The starting design is a nanobody of 122 residues, modelled against a type II toxin-antitoxin system RelE family toxin from Mycobacteriales. All structures and outcomes here are model predictions, not laboratory measurements.

Target: MGLAPDDPRYKIEYERSALAELKRVEPVSQRKAIADAIRDLRFEPRPDGCTKLSGRSGYRIRIGGYRVIYLIDDQADVVTVTMVGNRGAIYKRRN

Starting nanobody: QVQLVESGGGSVQAGGSLRLSCAASGSLDSMLGMGWYRQAPGKQRELVAAILASGKTIYADFVKGRFTISRDNAKNTVYLQMNSLKPEDTAVYYCKAIEDIGEFGNEYYTYWGQGTQVTVSS

Folding the sequences together gives this model.
Amino acid sequence: MGLAPDDPRYKIEYERSALAELKRVEPVSQRKAIADAIRDLRFEPRPDGCTKLSGRSGYRIRIGGYRVIYLIDDQADVVTVTMVGNRGAIYKRRN
Amino acid sequence: QVQLVESGGGSVQAGGSLRLSCAASGSLDSMLGMGWYRQAPGKQRELVAAILASGKTIYADFVKGRFTISRDNAKNTVYLQMNSLKPEDTAVYYCKAIEDIGEFGNEYYTYWGQGTQVTVSS
Repeated sequence: MGLAPDDPRYKIEYERSALAELKRVEPVSQRKAIADAIRDLRFEPRPDGCTKLSGRSGYRIRIGGYRVIYLIDDQADVVTVTMVGNRGAIYKRRN
Repeated sequence: QVQLVESGGGSVQAGGSLRLSCAASGSLDSMLGMGWYRQAPGKQRELVAAILASGKTIYADFVKGRFTISRDNAKNTVYLQMNSLKPEDTAVYYCKAIEDIGEFGNEYYTYWGQGTQVTVSS
């Protein structure tokens, strides 16, 4: 049954800091938009518009001014969200 | 716990249009996805169209722009507008919903409607 939306293949896990970052997003509508984009990864972790990061493991998607950084484990069927933040905040943490 | 009720099926001539509705007994805000499947006699059930939590839409190749899925959160209803219908579209159409039961967890339930018959005569 290779049809979408099949039951979701992937589970979402959050690093503790990424979950805290998501919960602090304001307004609620922006937090929901980010959460919904993360939920979609359960069906397809490499959506159109995702970027494979260069020089490090992981992927990035954009939701407005926010970025979500995550890892994909296709053997365990797990997506791990490692960072949620706006563009400026993401760059500061990297540096 | 979520009930899905399809409506809008019926008989039409080829080239005609139908709009299917799938009313959910609760809020669509908790849905990971909702969609329409169809099953013709002797065939496997197949995806027609889906709408995900983000609002992203997915269509099977055979749709070729003829059908449009949409969502009305105020009415807890998902629609399938079917235009340019062909006899090959004759099938029972089923609504499917996948409910997220953990805000940031991984638990979900899958629900199916009872189906609505679409018959397209040549």

Residues are numbered sequentially along each chain, not by an antibody scheme. The nanobody's CDR1 and CDR2 lie against the target helix carrying D36, R39, D40 and F43. Its framework, CDR2 and CDR3 meet the target's N-terminal loop around P5 to P8, and CDR3 reaches on to the strand at K11 and I12. Each design below is made from the reference, the best design so far, and compared with it.

Q: What does A50→D do in CDR2, where the alanine rests against target P5?

A: Computed binding goes down sharply, and the model finds no reliable pose. Aspartate probably puts a charge against the proline ring, where water cannot easily reach it.

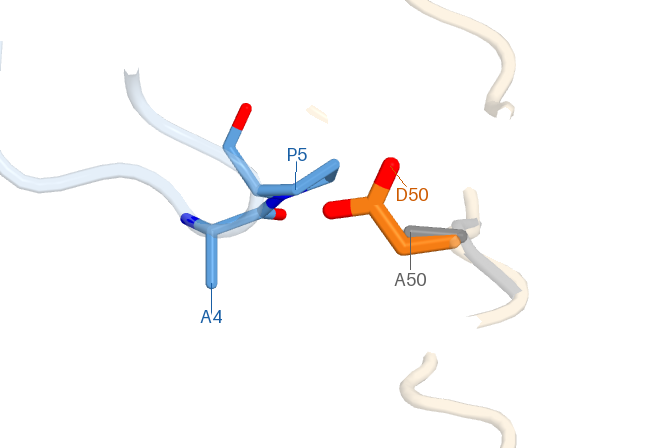
A50→D is overlaid on the reference pose near target A4 and P5, with the old side chain gray, the new one orange and target residues blue. These views use one predicted model apiece and draw its polar contacts as dashes; a bond that most other predictions lack is treated as absent in the text.

Q: In CDR3, D100 forms a salt bridge with target R39, and Y108 lies against target D7 and P8. What about D100→L + Y108→E?

A: The calculation strongly disfavors the pair, and its placement is uncertain. Glutamate may be repelled by target D7, but this design alone cannot separate the swaps.

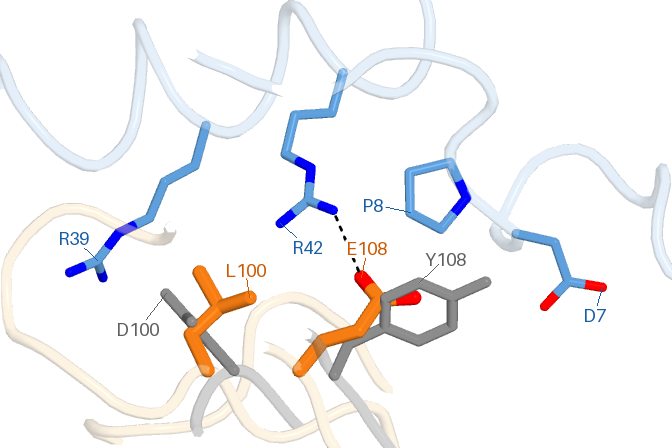
D100→L + Y108→E, with target D7, P8, R39 and R42.

Q: T110 in CDR3 hydrogen-bonds to target D7. How does T110→I fare?

A: It is a far poorer predicted binder, with no dependable pose. Isoleucine lacks the hydroxyl and would likely leave a greasy group beside the carboxylate.

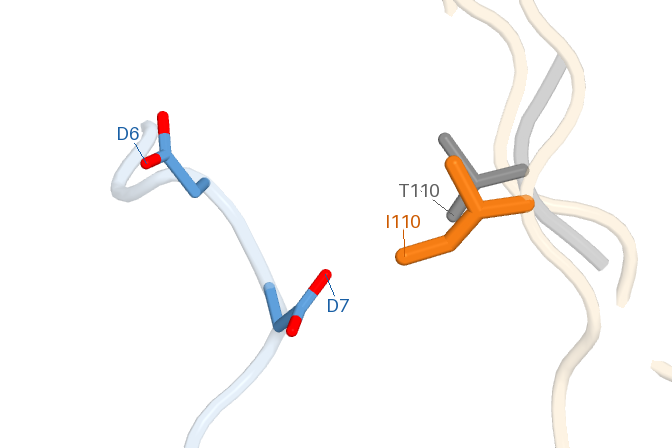
T110→I, with target D6 and D7.

Q: What follows from I58→L + Y108→F, given that I58 in CDR2 grazes target A4 and Y108 covers target D7 and P8?

A: Computed binding is about level, and the reference stays. L58 leans on target P5, while F108 keeps the tyrosine's contacts, suggesting that the ring matters more than its hydroxyl.

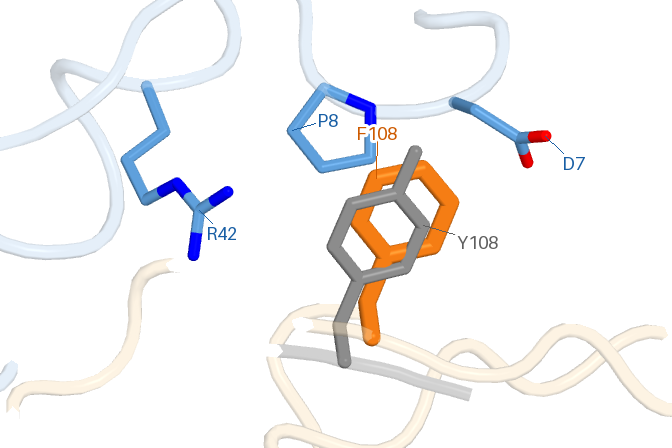
Y108→F, with target D7, P8 and R42.

Q: L32 in CDR1 sits against target R39 and F43, and D100 pairs with that arginine. What does L32→E + D100→E do?

A: It is predicted to diminish binding greatly, and no trustworthy pose emerges. Losing leucine's nonpolar cover of target F43 is a plausible cause, though the longer acid at 100 may contribute.

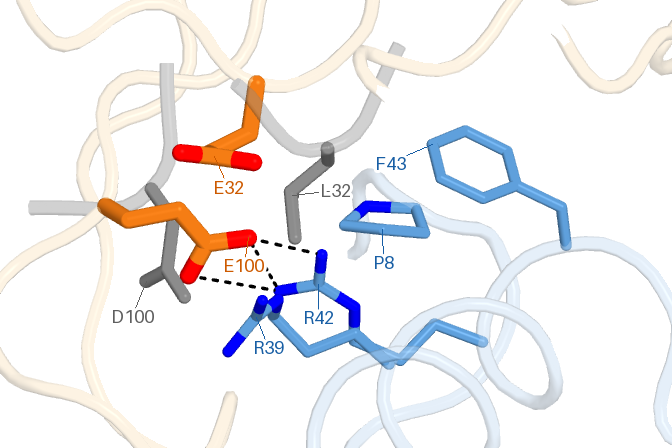
L32→E + D100→E, with target P8, R39, R42 and F43.

Q: S54 in CDR2 touches target D36 and hydrogen-bonds to target D40 through both backbone and side chain. What happens with S54→Y?

A: Computed binding goes down steeply, and the model cannot place the binder with confidence. Serine probably fits a close approach to the helix that a bulky ring cannot.

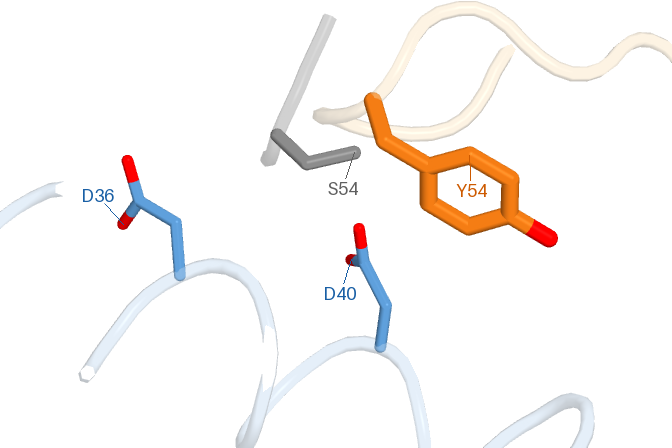
S54→Y, with target D36 and D40.

Q: How about L52→N + E107→D? L52 in CDR2 presses on target D40 and F43, while E107 in CDR3 has no lasting contact.

A: This design is heavily disfavored by the calculation and has no settled pose. The likelier cause is a shorter, polar residue beside target F43, although neither swap is tested alone.

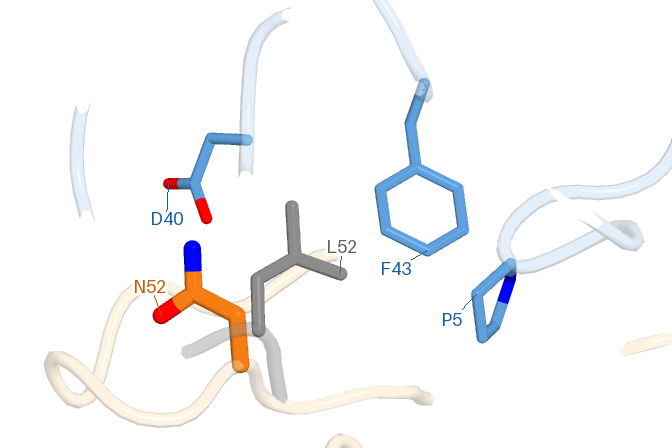
L52→N, overlaid on the reference pose with target P5, D40 and F43.

Q: What of L52→Q + F104→Y, changing that same leucine and a CDR3 ring that touches target Y14, L19, L22 and K23?

A: The result is a poorer predicted binder. Q52 still meets target D40 and F43. Y104 keeps target L19 and hydrogen-bonds to K23, but loses Y14 and L22. New contacts elsewhere, with target D6 and R39, do not compensate. Both swaps add polarity against nonpolar surfaces, so either could be costly.

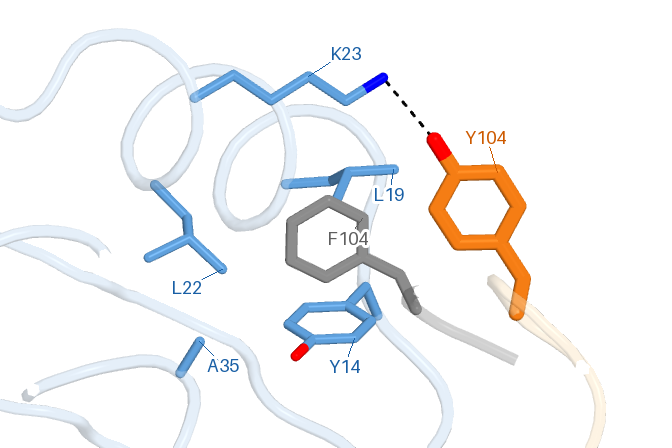
F104→Y, with target Y14, L19, L22 and K23.

Q: With A50 against target P5 and S54 bonded to target D40, what does A50→N + S54→Q bring?

A: Computed binding goes down a long way, leaving the pose in doubt. Both swaps enlarge small residues that probably have little spare room.

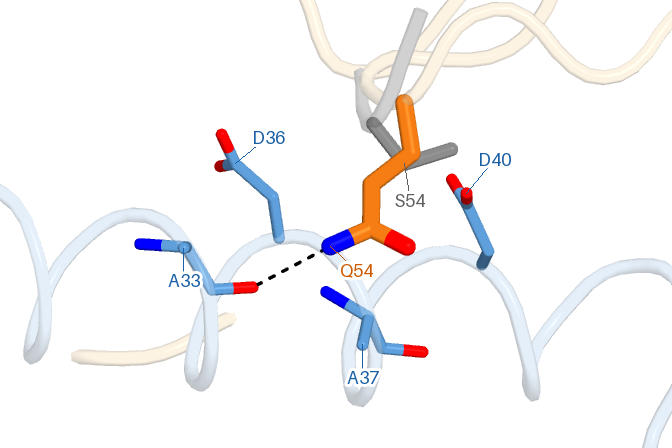
S54→Q, with target A33, D36, A37 and D40.

Q: And A50→T + L52→Q, at the contacts with target P5 and with target D40 and F43?

A: The pair is predicted to diminish binding severely, with no reliable placement. Q52 held a pose when paired with Y104, so crowding by the branched threonine may add to the cost.

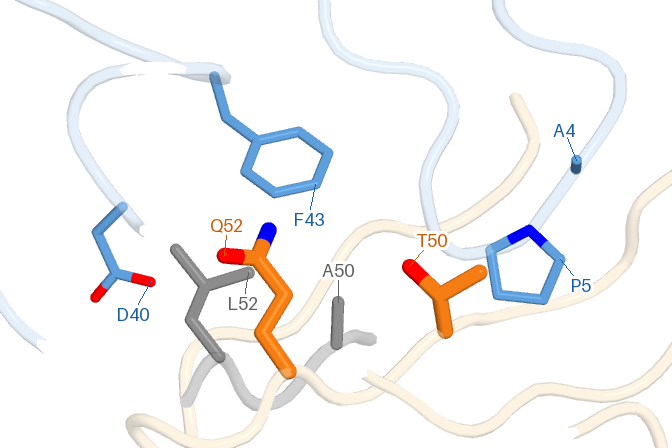
A50→T + L52→Q, with target A4, P5, D40 and F43.

Q: E103 in CDR3 only brushes target R39. What does E103→P do?

A: Computed binding goes up, and this design becomes the reference. The proline makes no steady contact itself. The backbones of binder D29 and G105 gain hydrogen bonds to target R39 and R42 respectively, while binder N106 loses its packing on target I12. Proline restricts the backbone and may hold the loop in a useful shape.

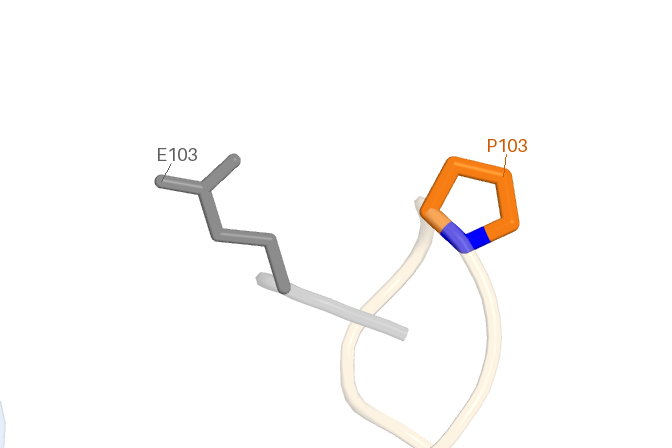
E103→P, with the old binder overlaid on the new pose and no target residue close enough to draw.

Q: Neither G33 in CDR1 nor Y109 in CDR3 has a steady target contact. How does G33→A + Y109→E fare?

A: It is favored by the calculation, and both swaps join the reference. Binder A33 now touches target F43, while E109 stays out of contact. The added methyl may fill a gap beside the ring, but its share of the gain is not isolated.

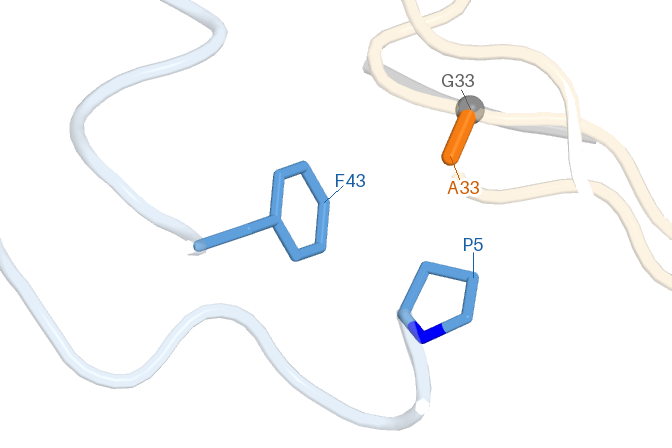
G33→A, with target P5 and F43.

Q: K56 in CDR2 skims target D40 and P47, and D100 still pairs with target R39. What about K56→S + D100→L?

A: Predicted binding hardly moves, so the reference stands. S56 just reaches target D40, and L100 lies along target R39. Binder L32 gains contact with target R42, and binder F104 with target L19 and K23. This tolerance suggests Y108→E was the main problem in the earlier pairing with D100→L.

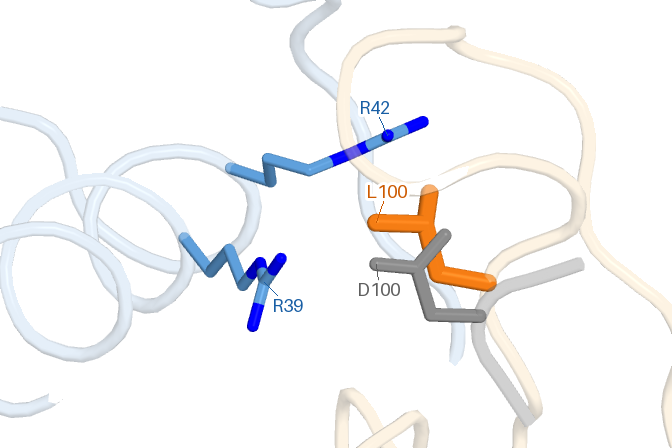
D100→L, with target R39 and R42.

Q: S30 in CDR1 lightly touches target R39, and I58 now skirts target G2 and L3. What comes of S30→N + I58→W?

A: The pair is predicted to boost binding and is carried forward. N30 hydrogen-bonds to target R39. W58 covers target A4 and P5 and hydrogen-bonds to the backbone of target G2. Binder A53 and D100 also pack against target R39, while Y108 loses target D7. Tryptophan's broad ring and NH seem suited to this loop, though either swap could supply the gain.

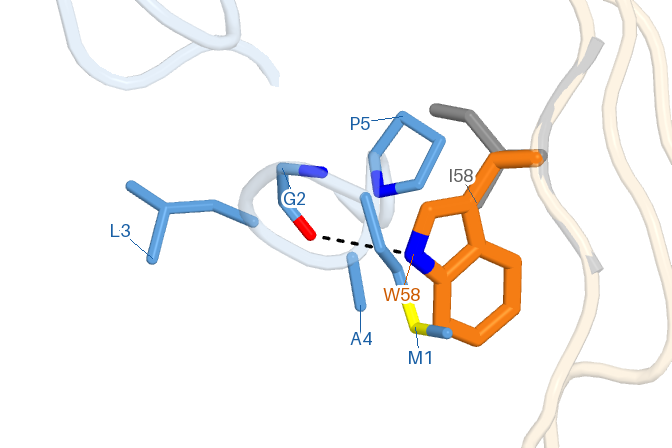
I58→W, with target M1, G2, L3, A4 and P5.

Q: D100 now both packs against target R39 and forms a salt bridge with it. What does D100→L do alone?

A: Computed binding is essentially unchanged, and the reference keeps D100. Leucine retains the packing. Binder F104 gains target Y14, L19 and K23, while N106 loses its backbone bond to target R42. The salt bridge appears replaceable, perhaps because these other contacts offset it.

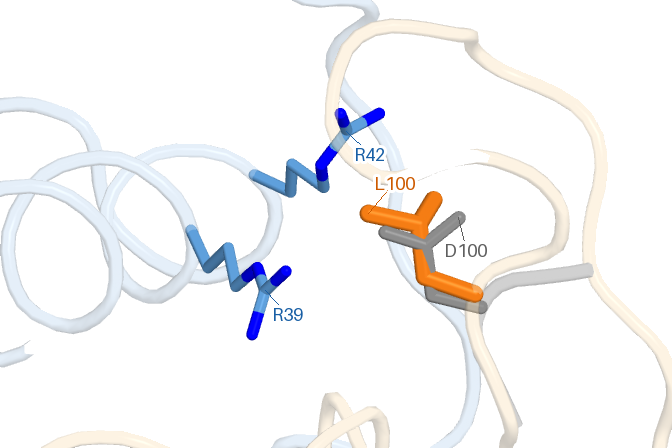
D100→L, with target R39 and R42.

Q: Y59 in CDR2 barely reaches target M1. What is the effect of Y59→K?

A: The calculation has no real preference, and the reference is retained. Lysine makes no lasting contact, as might be expected at the edge of the interface.

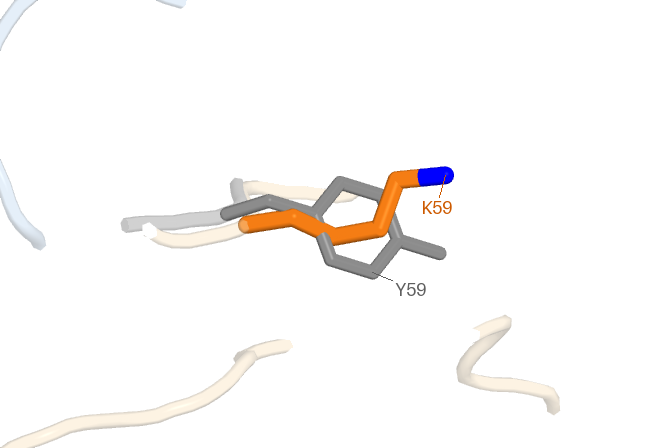
Y59→K, with no target residue close enough to draw.

Q: S54 bonds to target D40, while K96 in CDR3 forms a salt bridge with target D7 and hydrogen-bonds to the backbone of target D6. What does S54→R + K96→G do?

A: This is a much poorer predicted binder, and it sits in a different pose. R54 forms a salt bridge with target D40 and touches F43, but G96 makes no steady contact. Added bulk at 54 and the lost lysine could each have shifted the binder.

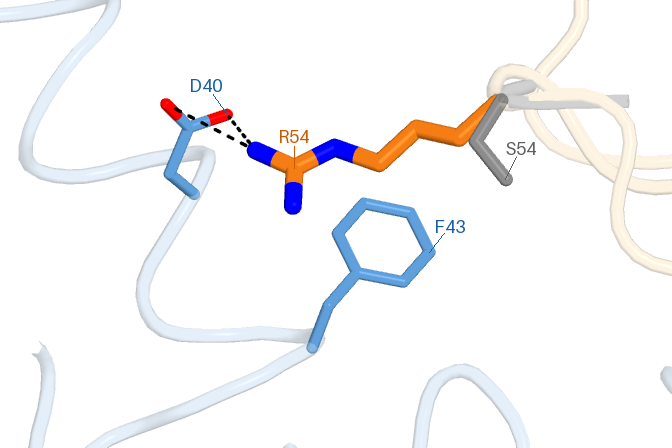
S54→R, with the old binder overlaid on the new pose beside target D40 and F43.

The best design overall carries S30→N + G33→A + I58→W + E103→P + Y109→E. It is a far better predicted binder than the start, and its interface is modelled with confidence.

Final nanobody: QVQLVESGGGSVQAGGSLRLSCAASGSLDNMLAMGWYRQAPGKQRELVAAILASGKTWYADFVKGRFTISRDNAKNTVYLQMNSLKPEDTAVYYCKAIEDIGPFGNEYETYWGQGTQVTVSS

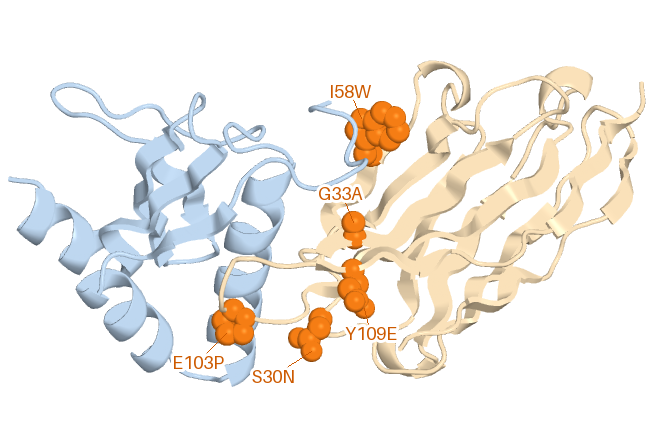
The final complex, with the target pale blue, the binder pale orange and side chains that differ from the start as orange spheres.

The predictions favor nonpolar cover for target F43, supplied by binder L32, A33, L52 and I98, and for target A4 and P5, supplied by binder L47 and W58. They favor keeping binder A50 and S54 small, with S54 hydrogen-bonding to target D40. Around target D7 and P8, they favor keeping lysine at binder position 96, an aromatic ring at 108 and threonine at 110, although T110 shows no steady contact in the final model. Binder N106 holds the target strand throughout the start and final models, but is never swapped.

Target R39 takes hydrogen bonds from binder D29 and N30 and accepts either aspartate or leucine at binder position 100. Proline is favored at 103, probably for loop shape. The changes to avoid, on these predictions, are bulk at 50 or 54, loss of the hydroxyl at 110 and, on evidence from paired swaps only, polar residues at 32 or 52 or an acid at 108.